# Computed changes at the interface of a nanobody and a substrate binding protein

One arginine stands out on this target's binding surface. It sits on a helix among glutamates and glutamines, and a binder can use it in two ways: polar groups can hydrogen-bond to it, and side chains can rest along its length. The target is a nucleotidyltransferase substrate binding protein from Burkholderiales, and the sequence used may be one domain of it. The binder is a nanobody, whose three variable loops (CDR1, CDR2 and CDR3) make the contacts described here.

Target sequence: MTDRDRERLLQLCEVVEREVQQLRATDAYLFQRPFTAERVASLREDERGAESVDAFVARFGRLQDTLGDKLIPALLRWVGNAPGPMIDNLRLLEKWGWLQDAEGWLETRQLRNRLIHEYELDEDVLVDALNTAHQRVTLLISTAQRLVEETRRRLTPL

Starting binder sequence: QVQLQESGGGLVQAGSSLRLACAATGSVEDINRLGWYRQAPGKQRGMVAIILIGGKTDYADSVKGRFTISRDNAKNTVYLQMNSLKPEDTATYYCHALEIEVEGDDLESTDYWGQGTQVTVSS

Structure prediction before any mutation:
């Protein structure tokens, strides 16, 4: 493992922290009240509200992808494990106690993907998806923070 | 694009305190790190203090215990509280912002610098 690999891990931690801050801020702003069918319908006439929903969906997904596709594989390589498919990496970290609910992670990722691709569909589906994603924000952020902590702790010289 | 504006420099006596401020404007949501660097005549620009977006700080050994970096997220402003100033702290102080972007498997960083503010500490 090289000084470049160490620096990459530290910079990935900084990227994750920025994405946590962005998601937390958007989540707090957007979910002062839960979404209802009436609120979702009003987005057609509320360009700023629609932009806030788009930002939430994008920031939620970006944090998941940065963790799953970048930080986790790099952390596994650093500790001497070859990374595999995402579910296998998540299950390994769950076994180590660094992540909770590896299967729920994938369910949440699929929920986010539907939000991106089916945004203008059934209002009741959109209401449920947005409120469900909101309910999972705390776990995603705590997982991100735990993984940053474990990464930084392991970058102490041996 | 990020623009950085420093303020608070000046001439002070040794042992005095001084507080620098740096206001960031533009695409500030993309910043991962803010910090202060300094350059004395004939020296290379060196890190003084940095603060990560998550709040973690780091300091040059020569200023530990005397300088404190802090951030006001609402104002996008970073501060450097400089206590127990010494003549060797004399330098131009530059605000620095670092943006880190994920491009596929690569990380790309962009540095932004202020114009600098002079701090002069007389004995």
């Amino acid at each position: 493992m090289t000084d470049r690999d160490r620096e990459r891990l530290l910079q990935l931690c900084e990227v994750v922290e920025r994405e946590v801050q962005q998601l937390r801020a958007t989540d707090a702003y957007l979910f002062q009240r839960p979404f209802t069918a009436e609120r979702v319908a009003s987005l057609r006439e509320d360009e700023r509200g629609a932009e806030s929903v788009d930002a939430f969906v994008a920031r939620f997904g970006r944090l998941q992808d940065t963790l799953g596709d970048k930080l986790i594989p790099a952390l596994l390589r650093w500790v001497g494990n070859a990374p595999g498919p995402m579910i296998d990496n998540l299950r390994l970290l769950e076994k180590w106690g660094w992540l909770q609910d590896a299967e729920g992670w994938l369910e949440t990722r699929q929920l986010r993907n539907r939000l991106i691709h089916e945004y203008e569909l059934d209002e009741d589906v959109l209401v449920d998806a947005l409120n469900t994603a909101h309910q999972r924000v705390t776990l995603l952020i705590s997982t991100a923070q735990r993984l940053v902590e474990e990464t930084r702790r392991r970058l102490t010289p041996l | 694009q990020v623009q950085l504006q420093e303020s608070g420099g000046g001439l002070v006596q040794a042992g005095s305190s001084l507080r620098l401020a740096c206001a960031a404007t533009g695409s500030v949501e993309d910043i991962n790190r803010l910090g202060w660097y300094r350059q004395a005549p004939g020296k290379q620009r060196g890190m003084v203090a940095i603060i990560l977006i998550g709040g973690k700080t780091d300091y040059a050994d020569s200023v530990k215990g005397r300088f404190t970096i802090s951030r006001d997220n609402a104002k996008n402003t970073v501060y450097l509280q400089m206590n127990s100033l010494k003549p060797e702290d004399t330098a131009t102080y530059y605000c620095h912002a670092l943006e880190i972007e994920v491009e596929g498997d690569d990380l790309e960083s962009t540095d932004y610098w202020g114009q600098g503010t002079q701090v002069t500490v007389s004995s």

Residues are numbered sequentially along each chain. Both the structures and the outcomes below are computed, not measured, and whether any of these designs binds is unknown.

The arginine is the target's R18. Around it lie E14, E17, Q21 and Q22, with V15, Q11, L12, R8 and K70 extending the site. In the starting model, the binder's CDR1 places N32 against E14 and R18, and R33 in a salt bridge with E14. The backbones of E29 and D30 hydrogen-bond to Q22 and R18. In CDR2, L52 lies against E14, and I53 against E17, R18 and Q21. In CDR3, I100, V102 and L107 supply greasy contacts, while D105 forms a salt bridge with K70. The starting design is the first template, and each round is compared with the template of the moment.

Round 1. Two CDR3 changes are made together: E to Y at position 99 and I to Q at position 100. E99 only grazes the target's R18. I100 rests against Q11, E14 and V15, and its backbone hydrogen-bonds to R18. Predicted binding is greatly reduced, and the template stays as it was. The variant is not placed with confidence, so its new contacts cannot be read. One likely factor is the swap of a greasy side chain for a polar one at position 100, but the share of each change is unresolved.

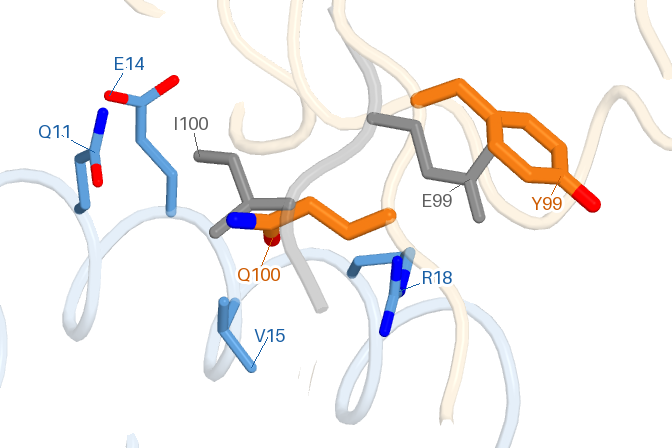
I to Q at position 100 and E to Y at position 99, with the variant laid onto the earlier design's pose near target residues Q11, E14, V15 and R18; old side chains are gray, new ones orange and the target's blue. Dashes in these pictures mark polar contacts in a single prediction; a bond that most other predictions lack is treated as absent in the text.

Round 2. The changes are I to V at position 53 in CDR2 and E to V at position 103 in CDR3. I53 lies against the target's E17, R18 and Q21, while E103 has no lasting contact. The calculation favors the pair, and both changes enter the template. V53 still covers E17 and R18 but no longer reaches Q21. The shorter side chain may simply be enough here, though V103 also has no lasting contact and its contribution cannot be separated.

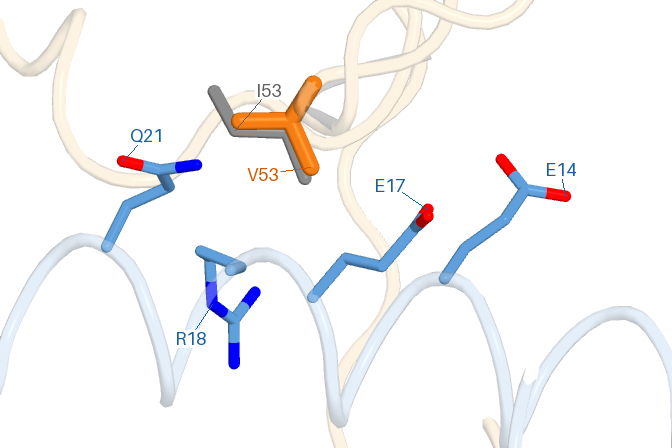
I to V at position 53, near target residues E14, E17, R18 and Q21.

Round 3. D to Y at position 30 in CDR1 is paired with G to N at position 54 in CDR2. D30 hydrogen-bonds to the target's R18 through its backbone, and G54 makes only slight contact with E17. The modelled interface deteriorates sharply, so neither change is kept. Locally there are gains: Y30 keeps the backbone bond and lies against R18, and N54 hydrogen-bonds to E17. Elsewhere, L52 loses E14 and V102 loses V15. Those losses may outweigh the gains, but the contacts do not fully explain so large a drop.

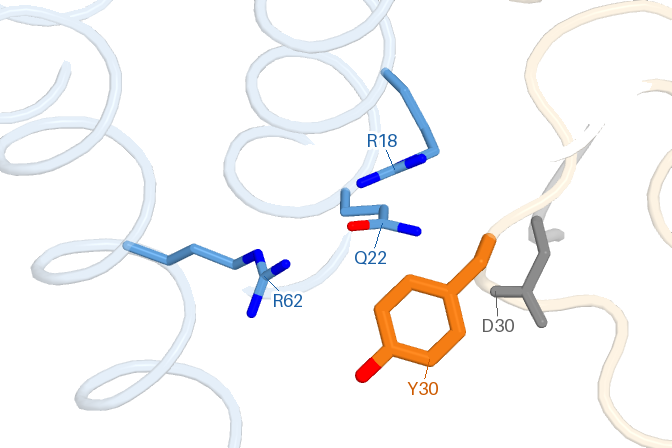
D to Y at position 30, near target residues R18, Q22 and R62.

Round 4. Three changes arrive together: G to S at position 54 in CDR2, and E to D at position 101 and S to N at position 109 in CDR3. G54 touches the target's E17 lightly, and the other two have no lasting contact. The new design scores above the template and replaces it, with all three changes carried forward. S54 still meets E17 only lightly, D101 now brushes R18, and N109 brushes Q11. These are small, polar adjustments at the rim, and nothing here shows which of them matters.

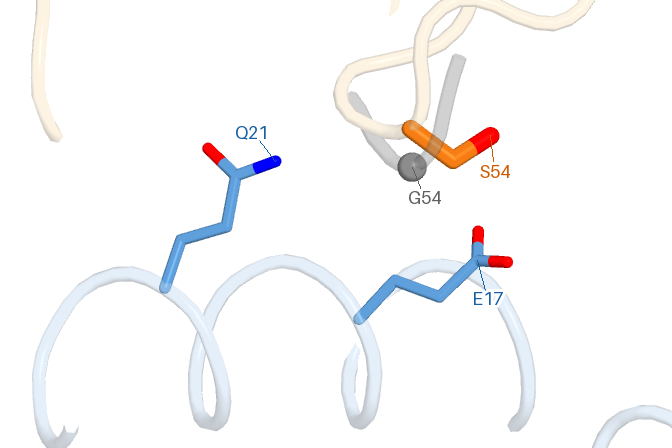
G to S at position 54, near target residues E17 and Q21.

Round 5. Both changes fall in CDR1: D to L at position 30 and R to H at position 33. D30 offers its backbone to the target's R18, and R33 holds E14 in a salt bridge. Computed binding goes down by a wide margin, and the template is retained. No trustworthy placement results, so the new contacts are unknown. Histidine carries a weaker positive charge than arginine, which may leave E14 poorly matched, although the leucine could also contribute.

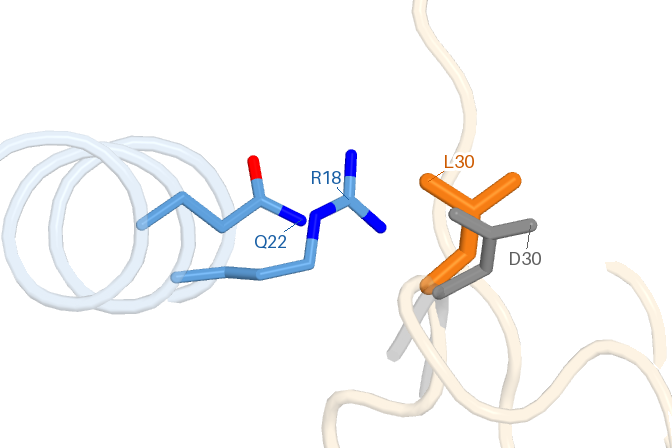
D to L at position 30, with the variant laid onto the earlier design's pose near target residues R18 and Q22.

Round 6. N to V at position 32, L to A at position 52 and D to N at position 106 are combined. N32 hydrogen-bonds to R18 and to the backbone of E14 on the target, and also lies against R18. L52 covers E14, and D106 grazes R4. The combination is strongly disfavored by the calculation and is dropped. The binder shifts to a different pose, with V32 against the target's A55, A52 against D54, and N106 without a lasting contact. Valine cannot replace asparagine's side-chain hydrogen bonds, and alanine is smaller than leucine; either loss may help unseat the original pose.

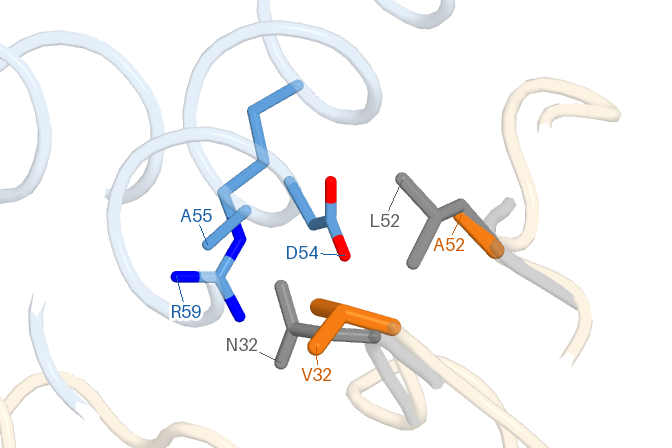
N to V at position 32 and L to A at position 52, with the old binder laid onto the new pose near target residues D54, A55 and R59.

Round 7. V to S at position 53 in CDR2 is tried with N to S at position 109 in CDR3. V53 rests on the target's E17 and R18, and N109 brushes Q11. The variant scores far below the template, which stands. S53 hydrogen-bonds to the backbone of R18 and still lies against that residue, but it gives up E17; S109 has no lasting contact. The new hydrogen bond apparently does not make up for the smaller greasy surface, unless the change at position 109 is the main cause.

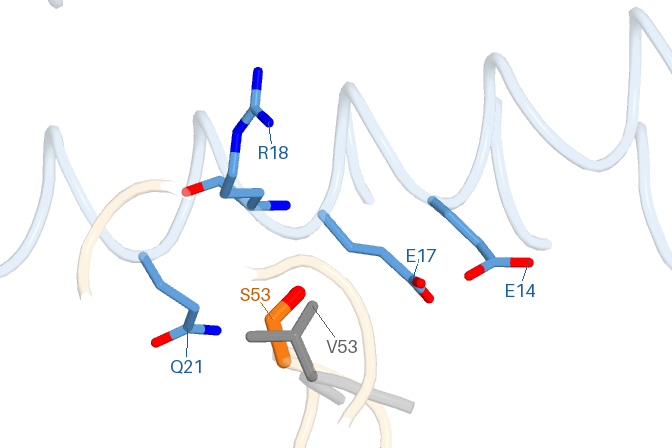
V to S at position 53, near target residues E14, E17, R18 and Q21.

Round 8. S to Y at position 54 in CDR2 accompanies L to S at position 107 in CDR3. S54 makes light contact with the target's E17, whereas L107 lies across R8, Q11 and L12. Predicted binding falls steeply, leaving the template in place. The model gives no dependable placement. Serine removes most of leucine's greasy surface beside L12, a plausible cause, but a bulky tyrosine at position 54 could also disturb the fit.

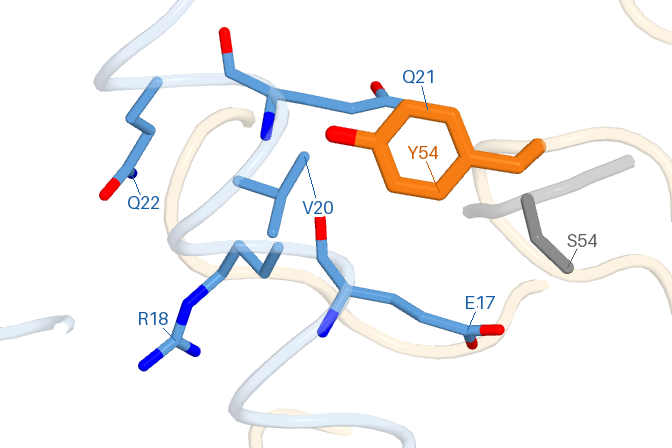
S to Y at position 54, with the variant laid onto the earlier design's pose near target residues E17, R18, V20, Q21 and Q22.

Round 9. N to Y at position 32 in CDR1 is joined by D to A at position 105 in CDR3. N32 bonds to R18 and to the backbone of E14 on the target. D105 forms a salt bridge with K70, and its backbone hydrogen-bonds to R8. The modelled interface is much worse, and neither change is adopted. Again the pose is too uncertain to read. Alanine has no charge to offer K70, and tyrosine is much larger than asparagine, so each change has a plausible cost.

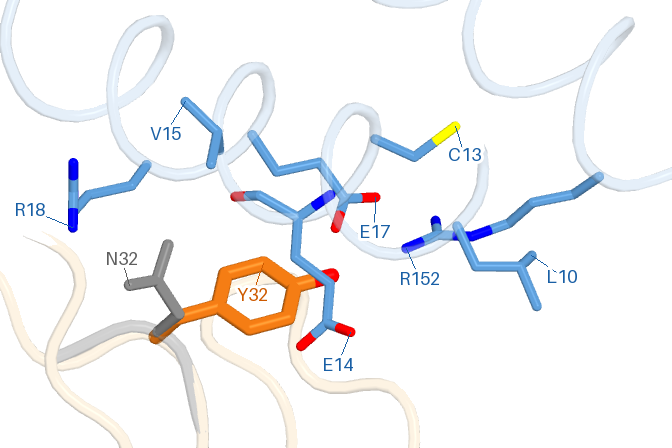
N to Y at position 32, with the variant laid onto the earlier design's pose near target residues L10, C13, E14, V15, E17, R18 and R152.

Round 10. Three changes are combined: L to R at position 52 and K to R at position 56 in CDR2, and D to E at position 101 in CDR3. L52 lies against the target's E14, K56 sits near the like-charged R152, and D101 brushes R18. The calculation disfavors this set heavily, and the template does not move. R52 gains a salt bridge with E14, R56 lies against R152 with like charges still close, and E101 loses its light contact. N32 also stops resting on R18. The added salt bridge evidently does not rescue the design, and the contacts leave the size of the drop unexplained.

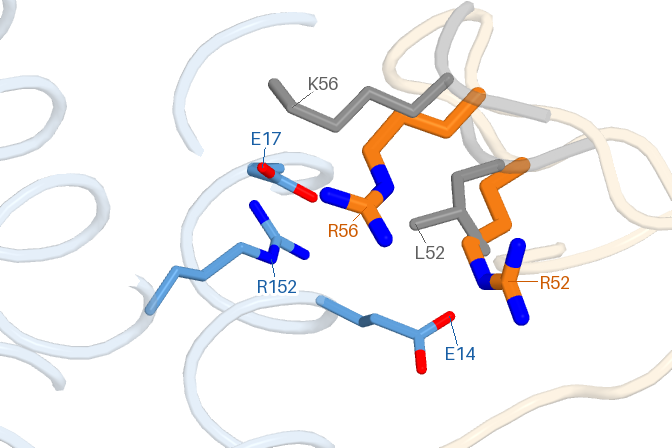
L to R at position 52 and K to R at position 56, near target residues E14, E17 and R152.

Round 11. E to F at position 29 in CDR1 is paired with S to N at position 54 in CDR2. E29 hydrogen-bonds to the target's Q22 through its backbone, and S54 lightly meets E17. Computed binding goes down, though less than in the steepest falls, and the template is kept. F29 retains the backbone bond and adds contact with Q22 and R59; N54 hydrogen-bonds to E17, and D30 gains a bond to Q22. More contacts accompany a poorer result, and the contacts themselves do not say why.

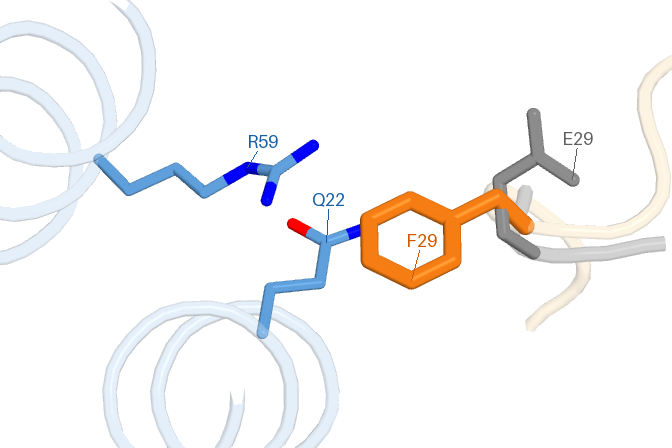
E to F at position 29, near target residues Q22 and R59.

Round 12. Two neighboring areas of CDR1 change: I to L at position 31 and R to S at position 33. I31 has slight contact with the target's R18, and R33 pairs with E14. Predicted binding is far lower than the template's, so the template persists. No reliable pose is available. Serine is uncharged and cannot form the salt bridge, which probably matters more than the mild exchange of isoleucine for leucine, though the two are not tested apart.

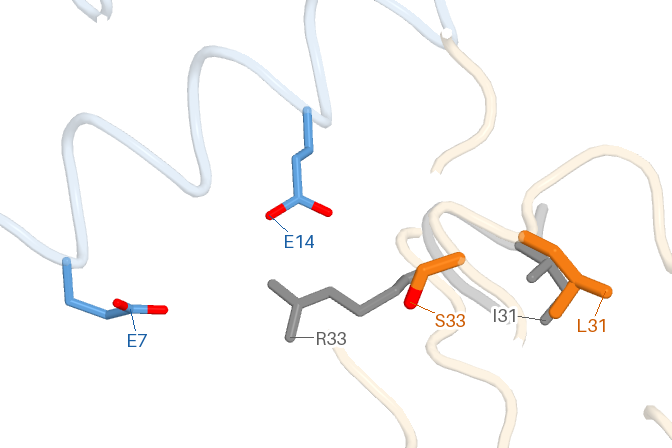
R to S at position 33 and I to L at position 31, with the variant laid onto the earlier design's pose near target residues E7 and E14.

Round 13. L to F at position 52 in CDR2 is made with D to N at position 111 in CDR3. L52 covers the target's E14, while D111 has no lasting contact. The modelled interface improves, and both changes join the template. F52 lies against the same glutamate, and N111 remains without a lasting contact. Phenylalanine's larger, aromatic surface may suit this spot, but the change at position 111 could share the credit.

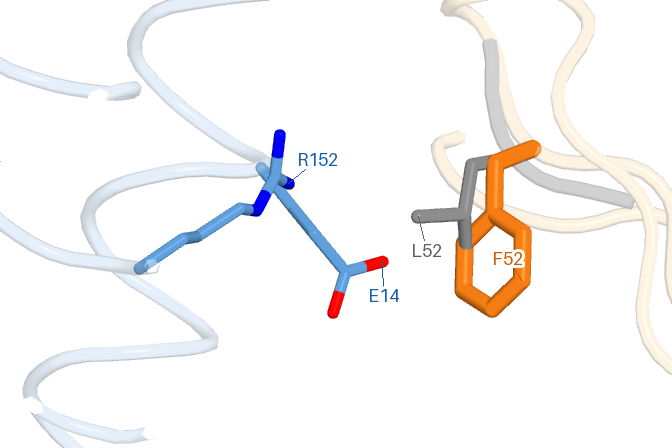
L to F at position 52, near target residues E14 and R152.

Round 14. V to I at position 53 in CDR2 appears with L to F at position 107 in CDR3. V53 rests on the target's E17 and R18, and L107 on R8, Q11 and L12. The variant scores below the template, which carries on unaltered. I53 regains Q21, and F107 touches the same three residues as leucine did. Extra reach and bulk bring no predicted benefit here; perhaps one of the larger side chains fits less well, but the contacts do not show which.

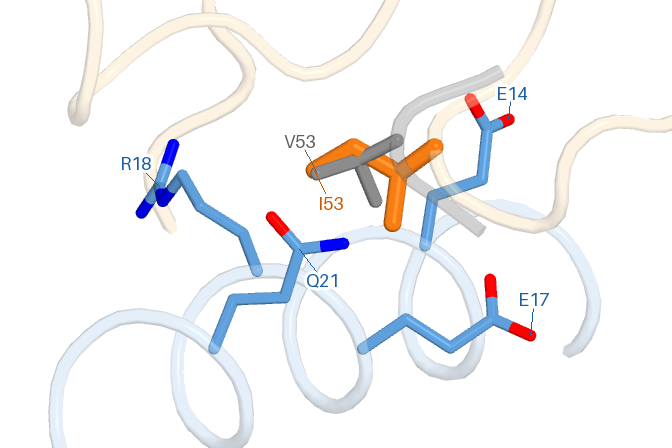
V to I at position 53, near target residues E14, E17, R18 and Q21.

Round 15. R to L at position 33 in CDR1 is combined with D to M at position 105 in CDR3. R33 now forms salt bridges with both E7 and E14 of the target, and D105 has one with K70 plus a backbone bond to R8. Computed binding drops severely, and both changes are left out. The placement is too unsure to interpret. Leucine and methionine are uncharged, so the salt bridges at both positions would be lost, a likely reason for the result.

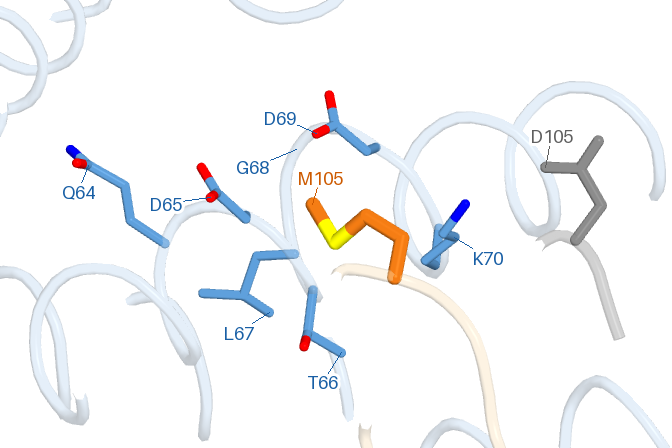
D to M at position 105, with the variant laid onto the earlier design's pose near target residues Q64, D65, T66, L67, G68, D69 and K70.

Round 16. Two CDR3 changes are made: D to E at position 101 and N to S at position 109. D101 brushes the target's R18, and N109 brushes Q11. The pair scores far below the template and is set aside. E101 has no lasting contact, while S109 gains a hydrogen bond to Q11. That gain sits oddly with the result, which the contacts do not explain.

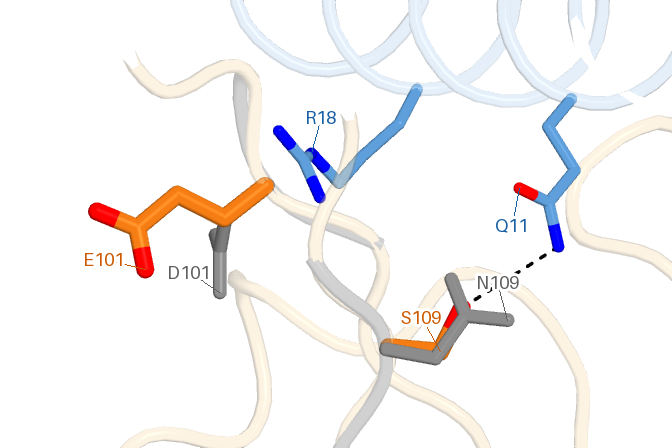
N to S at position 109 and D to E at position 101, near target residues Q11 and R18.

Round 17. E to S at position 29 in CDR1 is tested with I to P at position 100 in CDR3. E29 bonds to the target's Q22 through its backbone; I100 rests against Q11, E14 and V15, with a backbone bond to R18. The calculation strongly disfavors the pair, and the template holds. No confident arrangement emerges. Proline is smaller than isoleucine and stiffens the chain, which may cost the contact at position 100, with the effect of serine at position 29 unresolved.

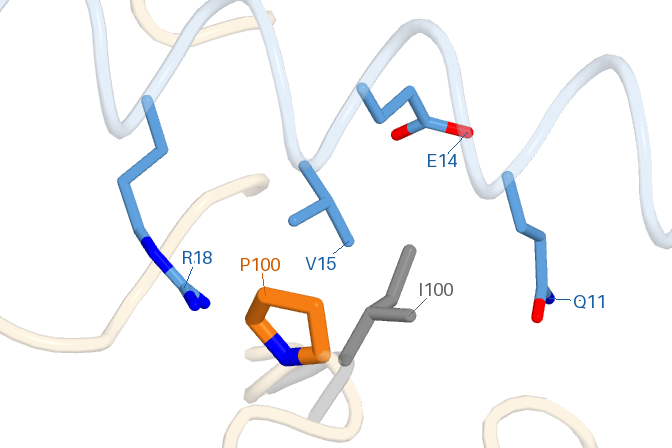
I to P at position 100, with the variant laid onto the earlier design's pose near target residues Q11, E14, V15 and R18.

Round 18. K to R at position 56 in CDR2 and D to E at position 101 in CDR3 are made together. K56 lies near the like-charged R152 of the target, and D101 brushes R18. Predicted binding is essentially unchanged, and the template keeps its K56 and D101. R56 still faces R152 with like charge, and E101 has no lasting contact. Exchanging lysine for arginine preserves the positive charge, which fits the flat result.

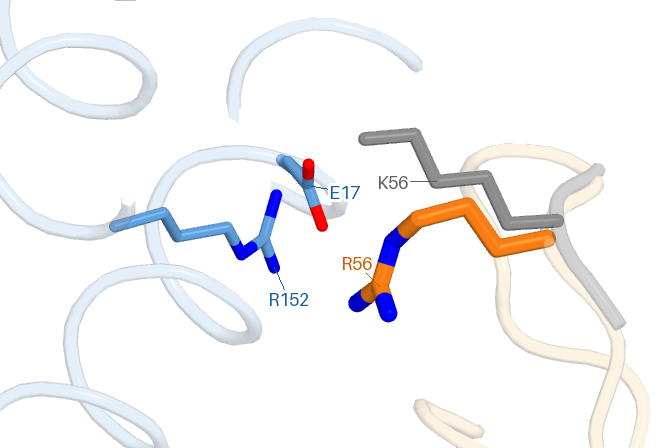
K to R at position 56, near target residues E17 and R152.

The overall best is therefore the template formed in round 13. It differs from the starting design by L to F at position 52, I to V at 53, G to S at 54, E to D at 101, E to V at 103, S to N at 109 and D to N at 111. It scores far above the start, with moderate confidence in its predicted interface.

Final binder sequence: QVQLQESGGGLVQAGSSLRLACAATGSVEDINRLGWYRQAPGKQRGMVAIIFVSGKTDYADSVKGRFTISRDNAKNTVYLQMNSLKPEDTATYYCHALEIDVVGDDLENTNYWGQGTQVTVSS

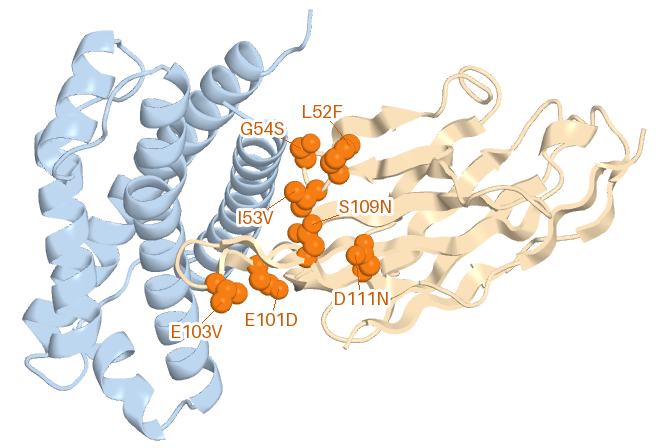
The whole final complex, with the target in pale blue, the binder in pale orange and the side chains that differ from the start as orange spheres.

What this target wants from a binder, as far as the predictions show, is charge matched at two points with compact greasy contacts between them. At position 33, they favor arginine facing E7 and E14; histidine, serine and leucine all accompany large drops. At position 105, they favor aspartate facing K70, with alanine and methionine faring badly. At position 32, asparagine, bonded to E14 and R18, is preferred over valine and tyrosine. All these alternatives came with other changes, so the pattern is suggestive, not proof.

The greasy positions call for fit as well as bulk. Isoleucine at 100 and leucine at 107 are favored over every replacement tried, and V102, untested, lies against V15 and K70. Position 52 appears to suit phenylalanine over E14, and position 53 a modest valine beside E17 and R18. At the rim, small serine at 54 is the safer choice, since asparagine and tyrosine there appear only in poorer designs. The native E29 and D30 are also best left alone, even though their listed bonds come from the backbone.

Comparison sharpens two suspicions. Because the changes at 56 and 101 together are neutral in round 18, serine at 109 is the likelier culprit in round 16, and arginine at 52 in round 10, though the latter was tried in an earlier template. The predictions therefore advise against losing the charges at 33 and 105, putting polar groups at 100 or 107, or judging a change by contacts gained: several designs that gain hydrogen bonds or salt bridges still score worse.